# Designing a minibinder for a Xenorhabdus N-acetyltransferase domain-containing protein

The target is an N-acetyltransferase domain-containing protein from Xenorhabdus khoisanae.

Target sequence: MKLTDLYEVTAKNMLKFRRIDSHQDHFFDLINELYNTAFPLHEQRSNQGRLSILGVDNYYLYALIDVDVFIGFIGAWKFEDFFYIEHIAISSSLRGQGYGKRVLDAFCTKHCKVVLEIDPVVDEISSKRLRFYQQCGFVTYEILHHHPSYHPDREPHELVILSYPEQLSELSYQAFKDCLIHQVMKPAYL

Starting binder: GLTARFDADGNLHVIVRDENGGRSNMIEAKLRIDGDELRFKDLILIEEDDLDDFTMTAIVDDDNARNDDGRPVRYYLTVTWRDGEITVRLERIN

Structure prediction before any mutation:
Amino acid sequence: MKLTDLYEVTAKNMLKFRRIDSHQDHFFDLINELYNTAFPLHEQRSNQGRLSILGVDNYYLYALIDVDVFIGFIGAWKFEDFFYIEHIAISSSLRGQGYGKRVLDAFCTKHCKVVLEIDPVVDEISSKRLRFYQQCGFVTYEILHHHPSYHPDREPHELVILSYPEQLSELSYQAFKDCLIHQVMKPAYL
Amino acid sequence: GLTARFDADGNLHVIVRDENGGRSNMIEAKLRIDGDELRFKDLILIEEDDLDDFTMTAIVDDDNARNDDGRPVRYYLTVTWRDGEITVRLERIN
């Protein structure tokens, strides 16, 4: 018995992660608008810093598009052993509709090992954020991490590291720190 | 490559991975088999190329073996995409 003889699936019928490699892509402007409002200034690269990493081979800027509707973005770095999500945001008008989990689950399926950082838990909002990532299969690293400032004259800030699908080993954490300093943060200081 | 399995919720989870010229793409589909119908639950594309002309078709078939409740013991998923065809045997135990 055949249940159906045709599923037709096209790229235009899907939730799409479109890799952006040119500032002339119109989704780049939509990403910039969301970026500027979704993160505090101390977590932001300058505009020139964002342009300088666009098109770098191991930097992935994904526009998230649900059937022609821009819903958010991911800025991530491919390292030898894992992907690092530097920035992830869903459009504020579309939050609470399950997009965050759909996007993050698919990202982890494709890339297998994923690392990201969140603010330490200090209130209900940060607590809910931790629970969200835990529901996506992320596990906290026990040692408090100090992320360098995007502005070289400012102090590092404290973040909690989360990793999928398992807790980072000490060796993997040291590898992450080296990649962060020498690849992720270096363009922010040039 | 193609992988397919039933997940814990009874959805058919299909993952197609494609590599072309050093670029990697993934299609993830979750489908529900409801009697004689297939319904999409989720469709996601992660691309490093522009795949606007990409088309994938899928056929789910069974052999005549039935459980006590009348449902198929086994399903066969055949996926056609680009110039390729892959059949995967799926077994679901009630």

All structures and outcomes here are computed predictions, with no binding measurements behind them.

## The rim of the interface

Binder K41 and E85 make no steady contact with the target. What follows from K to R at position 41 and E to A at position 85?

Prediction: The variant is about level with the starting design, which remains the baseline. Neither new side chain finds a lasting partner, which probably explains the tie.

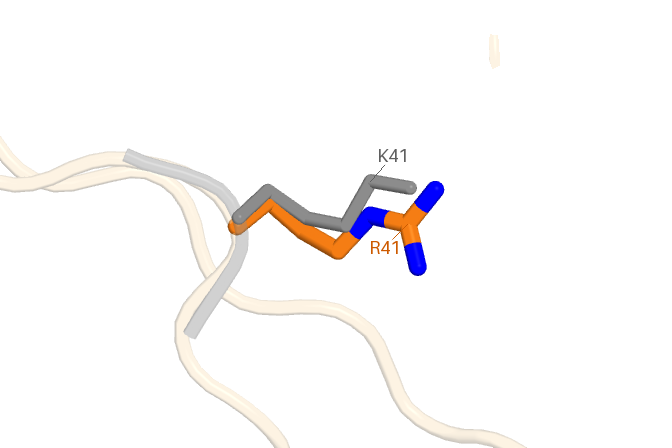
K to R at position 41, with the old side chain gray and the new one orange; target residues, blue in these close-ups, are too distant to appear. Only one of the repeated predictions is pictured each time, with dashes for its possible hydrogen bonds; a bond that most other predictions lack is treated as absent in the text.

Binder R17 hydrogen-bonds to the backbone of target T109, and binder D42 forms a salt bridge with target R102. How do R to Q at position 17 and D to E at position 42 fare?

Prediction: This variant is superior by the score and becomes the baseline. Q17 only grazes target K110, while the longer E42 keeps the bridge and lies against target N13 and R102. The binder also shifts to reach target M1 and K2. Neither mutation can be credited alone.

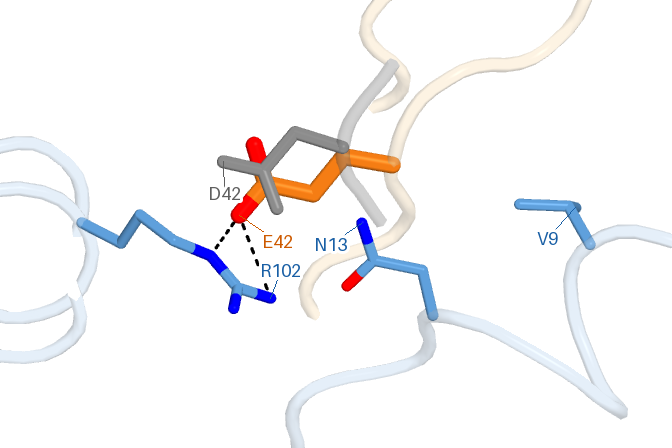
D to E at position 42, with target V9, N13 and R102.

## Binder strands 4 and 5

Binder I46 nestles against target F17, Y62 and K110. What does I to V at position 46 do?

Prediction: The result is far inferior by the score, and no reliable binding arrangement emerges. Valine is just one carbon smaller, suggesting that this largely hydrophobic site needs isoleucine's full reach.

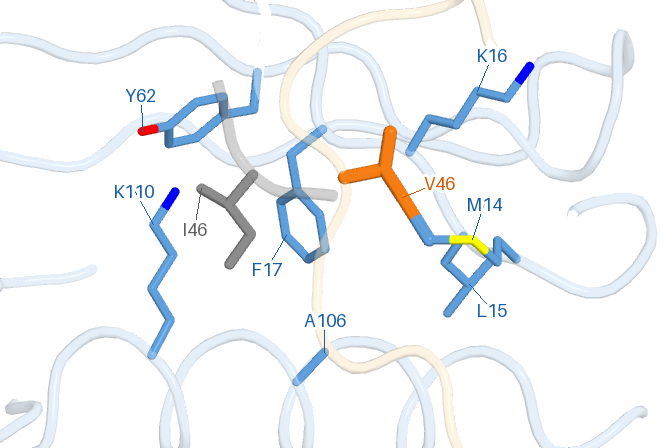
I to V at position 46, with target F17, Y62, A106 and K110.

Binder F54 only brushes target L6. What about F to L at position 54?

Prediction: By the score, it is inferior. L54 has no steady partner, and the binder moves off target M1 and K2. So faint an original contact hardly explains the drop.

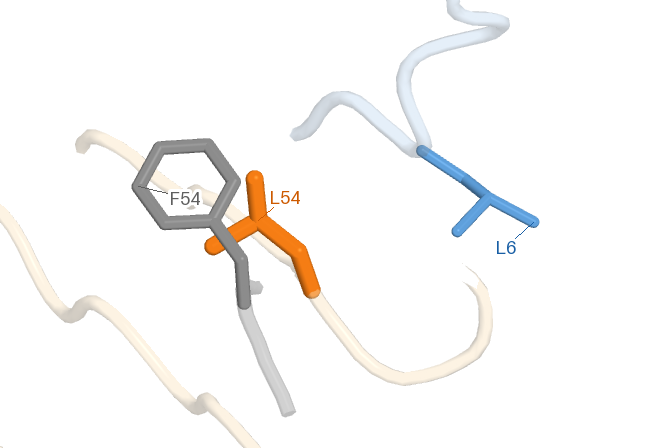
F to L at position 54, with target L6.

Binder E42 pairs with target R102, while binder L43 touches target L6, V9 and M14. What happens with E to D at position 42 and L to F at position 43?

Prediction: The score is about unchanged, and the baseline stays. D42 keeps the salt bridge. F43 rests on target A11 and M14, preserving the backbone hydrogen bonds to target N13 and L15. Both positions seem to allow some latitude, although opposing effects could cancel.

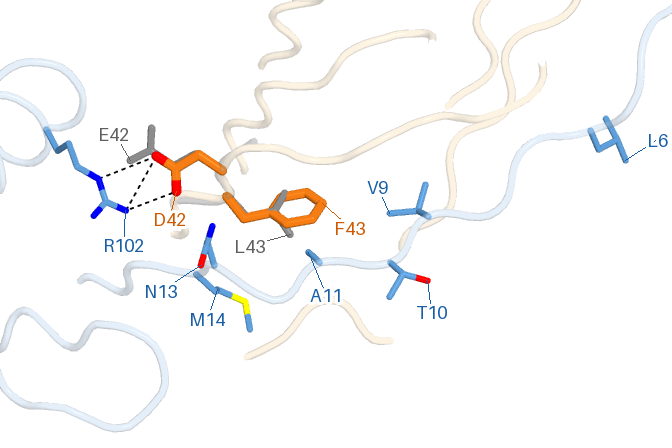
L to F at position 43 and E to D at position 42, with target A11, M14 and R102.

Binder L38 contacts target M1 and L3 and pairs its backbone with target K2 and T4. Binder K41 now hydrogen-bonds to target N13 through backbone. How do L to V at position 38 and K to T at position 41 compare?

Prediction: Together they are inferior by the score. V38 moves to target Y7, and T41 has no steady contact. The small valine may repay too little of the packing lost, but either mutation could be responsible.

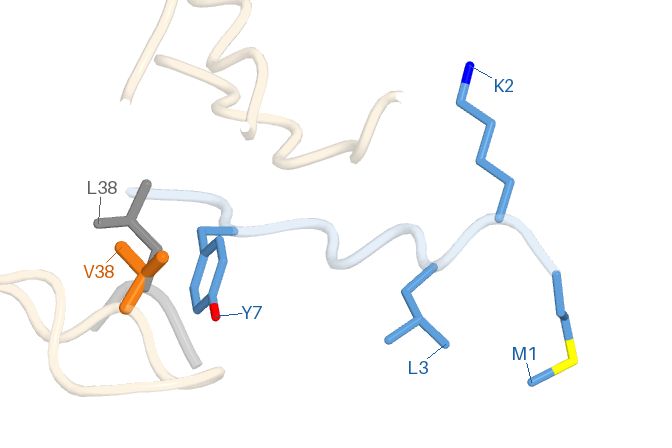
L to V at position 38, with target M1, K2, L3 and Y7.

## Around the loop after binder strand 4

Binder D49, in the loop, makes a hydrogen bond to target K16 involving backbone. What is the effect of D to P at position 49?

Prediction: This variant proves far inferior by the score. P49 loses the bond, and the binder shifts, giving up contacts with target T109 and K110. Proline restricts the backbone and lacks an amide hydrogen, so it may distort the loop.

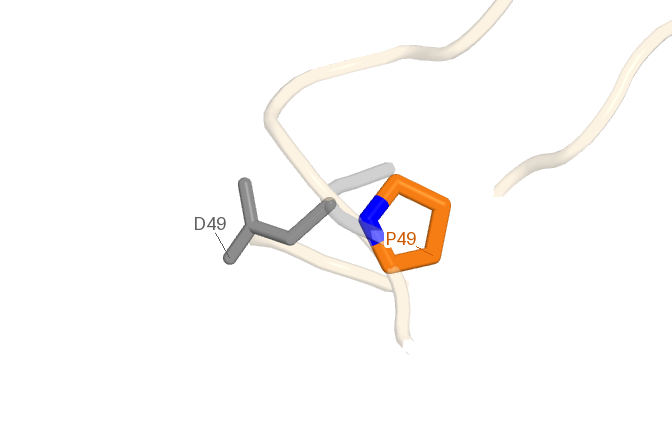
D to P at position 49, with no target residue near enough to draw.

Binder E42 bridges to target R102. Binder L45 lies on target M14 and K16 and pairs its backbone with target L15 and F17. What comes of E to D at position 42 with L to E at position 45?

Prediction: The pair is far inferior by the score, with no dependable model of the complex. D42 is tolerated in an earlier variant, so suspicion falls on the charge placed beside target M14.

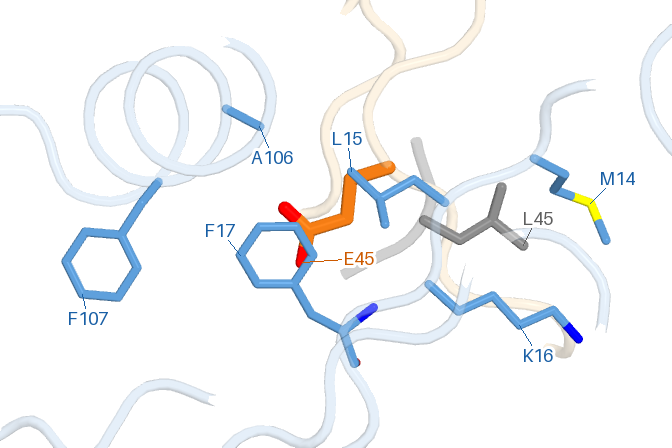
L to E at position 45, overlaid on the baseline's pose, with target M14, L15, K16 and F17.

Next to L45, which covers target M14 and K16, binder E47 touches target R19 and hydrogen-bonds to target Y62 and F17. Where do L to M at position 45 and E to M at position 47 lead?

Prediction: They give a design far inferior by the score. Backbone pairing survives, but M45 loses target K16 and M47 loses the side-chain contacts with target R19 and Y62. Backbone pairing alone appears insufficient, though the blame cannot be divided.

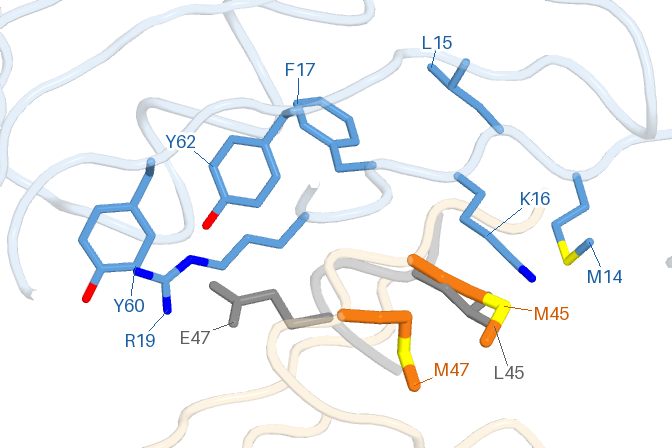
E to M at position 47 and L to M at position 45, with target M14, K16, R19 and Y62.

Binder L43 spans target L6, V9 and M14, and binder Y75 touches target M1. How does L to V at position 43 with Y to W at position 75 turn out?

Prediction: By the score, this is far inferior. V43 retains only target M14 and the backbone bond to target L15, while W75 has no steady partner. Since phenylalanine is tolerated at 43, valine may be too short, but its effect is not isolated.

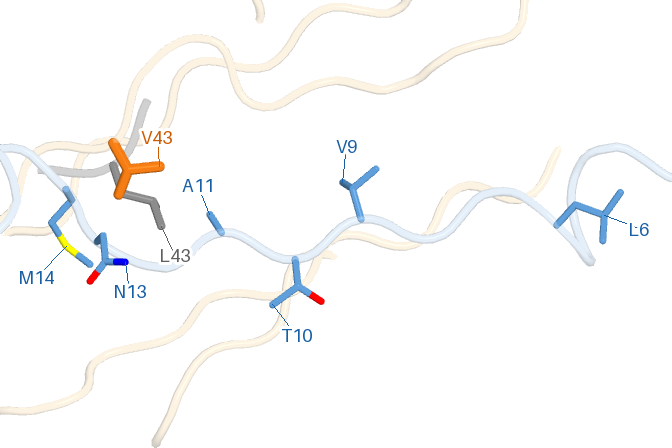
L to V at position 43, with target L6, V9 and M14.

Binder I46 sits against target F17, Y62 and K110, and binder L51 against target L6. What results from I to V at position 46 plus L to M at position 51?

Prediction: The variant is far inferior by the score and has no credible docked structure. V46 alone does the same, so M51 evidently fails to compensate.

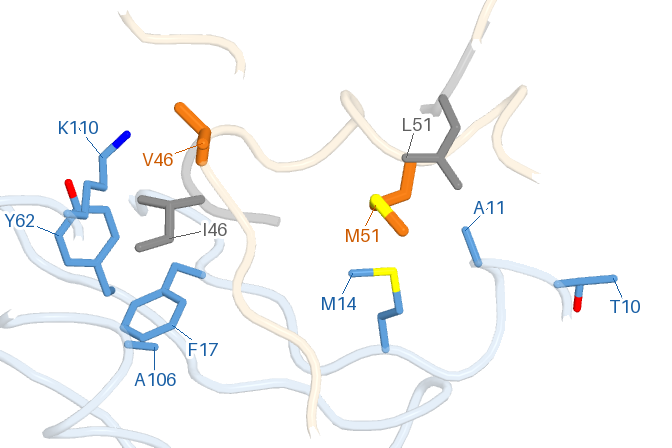
I to V at position 46 and L to M at position 51, with target M14, F17, Y62 and K110.

Binder L45 rests on target M14 and K16. What does L to E at position 45 do on its own?

Prediction: It is far inferior by the score, and the binder's placement becomes uncertain. Glutamate might seem a good partner for target K16, but leucine's nonpolar surface apparently matters more.

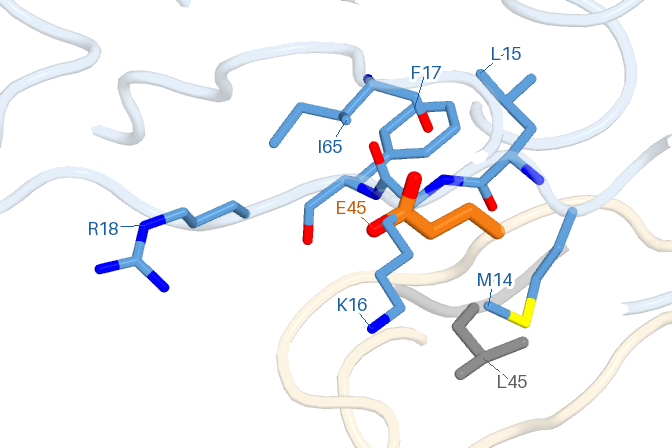
L to E at position 45, overlaid on the baseline's pose, with target M14, K16 and F17.

## Along binder strand 4

Binder L38 lies against target M1 and L3. How does L to F at position 38 fare?

Prediction: This single mutation is far superior by the score and joins Q17 and E42 in the baseline. The binder shifts, and F38 settles on target Y7, E8 and V9. Leucine and valine also reach Y7 in earlier designs, so the likely advantage is the ring's broader coverage of this strand.

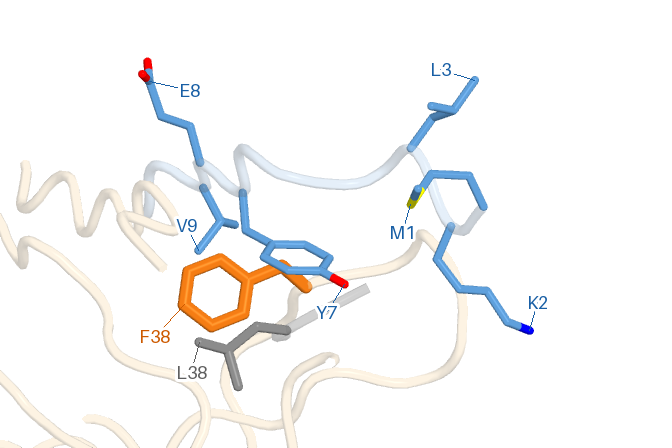
L to F at position 38, with target M1, L3, Y7, E8 and V9.

Binder I44 contacts target L15, F17 and A106. Binder E48 touches target Y60, hydrogen-bonds to target Y62 and forms a salt bridge with target K110. What follows from I to F at position 44 and E to R at position 48?

Prediction: Against the new baseline, the pair is far inferior by the score. F44 loses target L15, and R48 keeps none of glutamate's contacts. Repulsion from target K110 and a poorly fitting ring are both plausible causes.

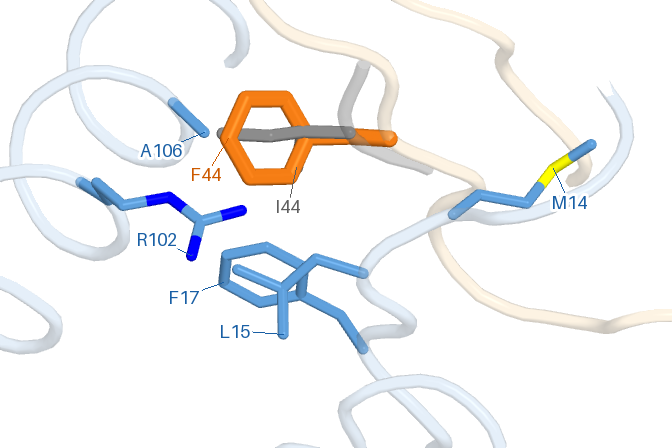
I to F at position 44, with target L15, F17 and A106.

Binder F40 covers target V9 and A11, while binder L45 covers target M14 and K16. What happens with F to L at position 40 and L to E at position 45?

Prediction: The variant is inferior by the score. L40 only skims its partners. E45 keeps leucine's contacts this time, and binder E47 gains a salt bridge with target K16. The F38 baseline may cushion the glutamate, although L40 complicates that comparison.

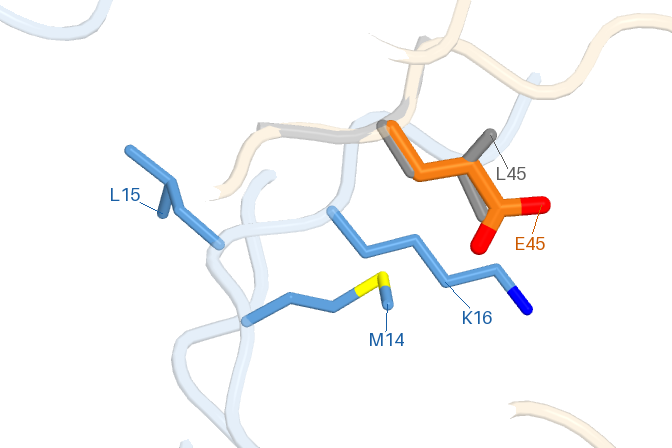
L to E at position 45, with target M14, L15 and K16.

## The whole interface

The best design carries R to Q at position 17, L to F at position 38 and D to E at position 42. It is far superior to the start by the score, and its interface is predicted with confidence.

Final binder: GLTARFDADGNLHVIVQDENGGRSNMIEAKLRIDGDEFRFKELILIEEDDLDDFTMTAIVDDDNARNDDGRPVRYYLTVTWRDGEITVRLERIN

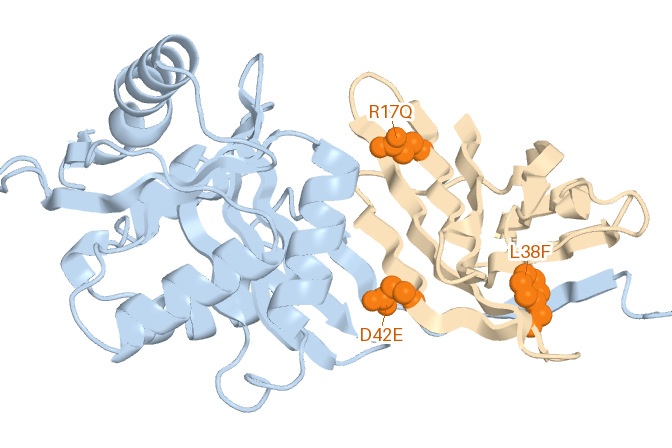
The final complex, with the target pale blue, the binder pale orange and the side chains changed from the start as orange spheres.

The predictions favor a binder that pairs backbones with two target strands: binder L43, L45 and E47 with target L15, F17 and R19, and binder I86, V88, L90 and R92 with target D5 to A11.

Hydrophobic side chains fill in around this pairing. The models favor an aromatic ring at binder 38 over target Y7 to V9, leucine or phenylalanine at 43 and leucine at 45 against target M14, and isoleucine at 46 beside target F17 and Y62. Binder F40 and I44 look worth keeping, though neither is tested alone. Acidic residues at binder 42 and 48 complement target R102 and K110.

The mutations predicted most clearly to harm the design are valine at binder 46, glutamate at 45, proline at 49 and, less severely, leucine at 54. Paired mutations also argue for caution with valine at 43, methionine at 45 or 47, and a positive charge at 48.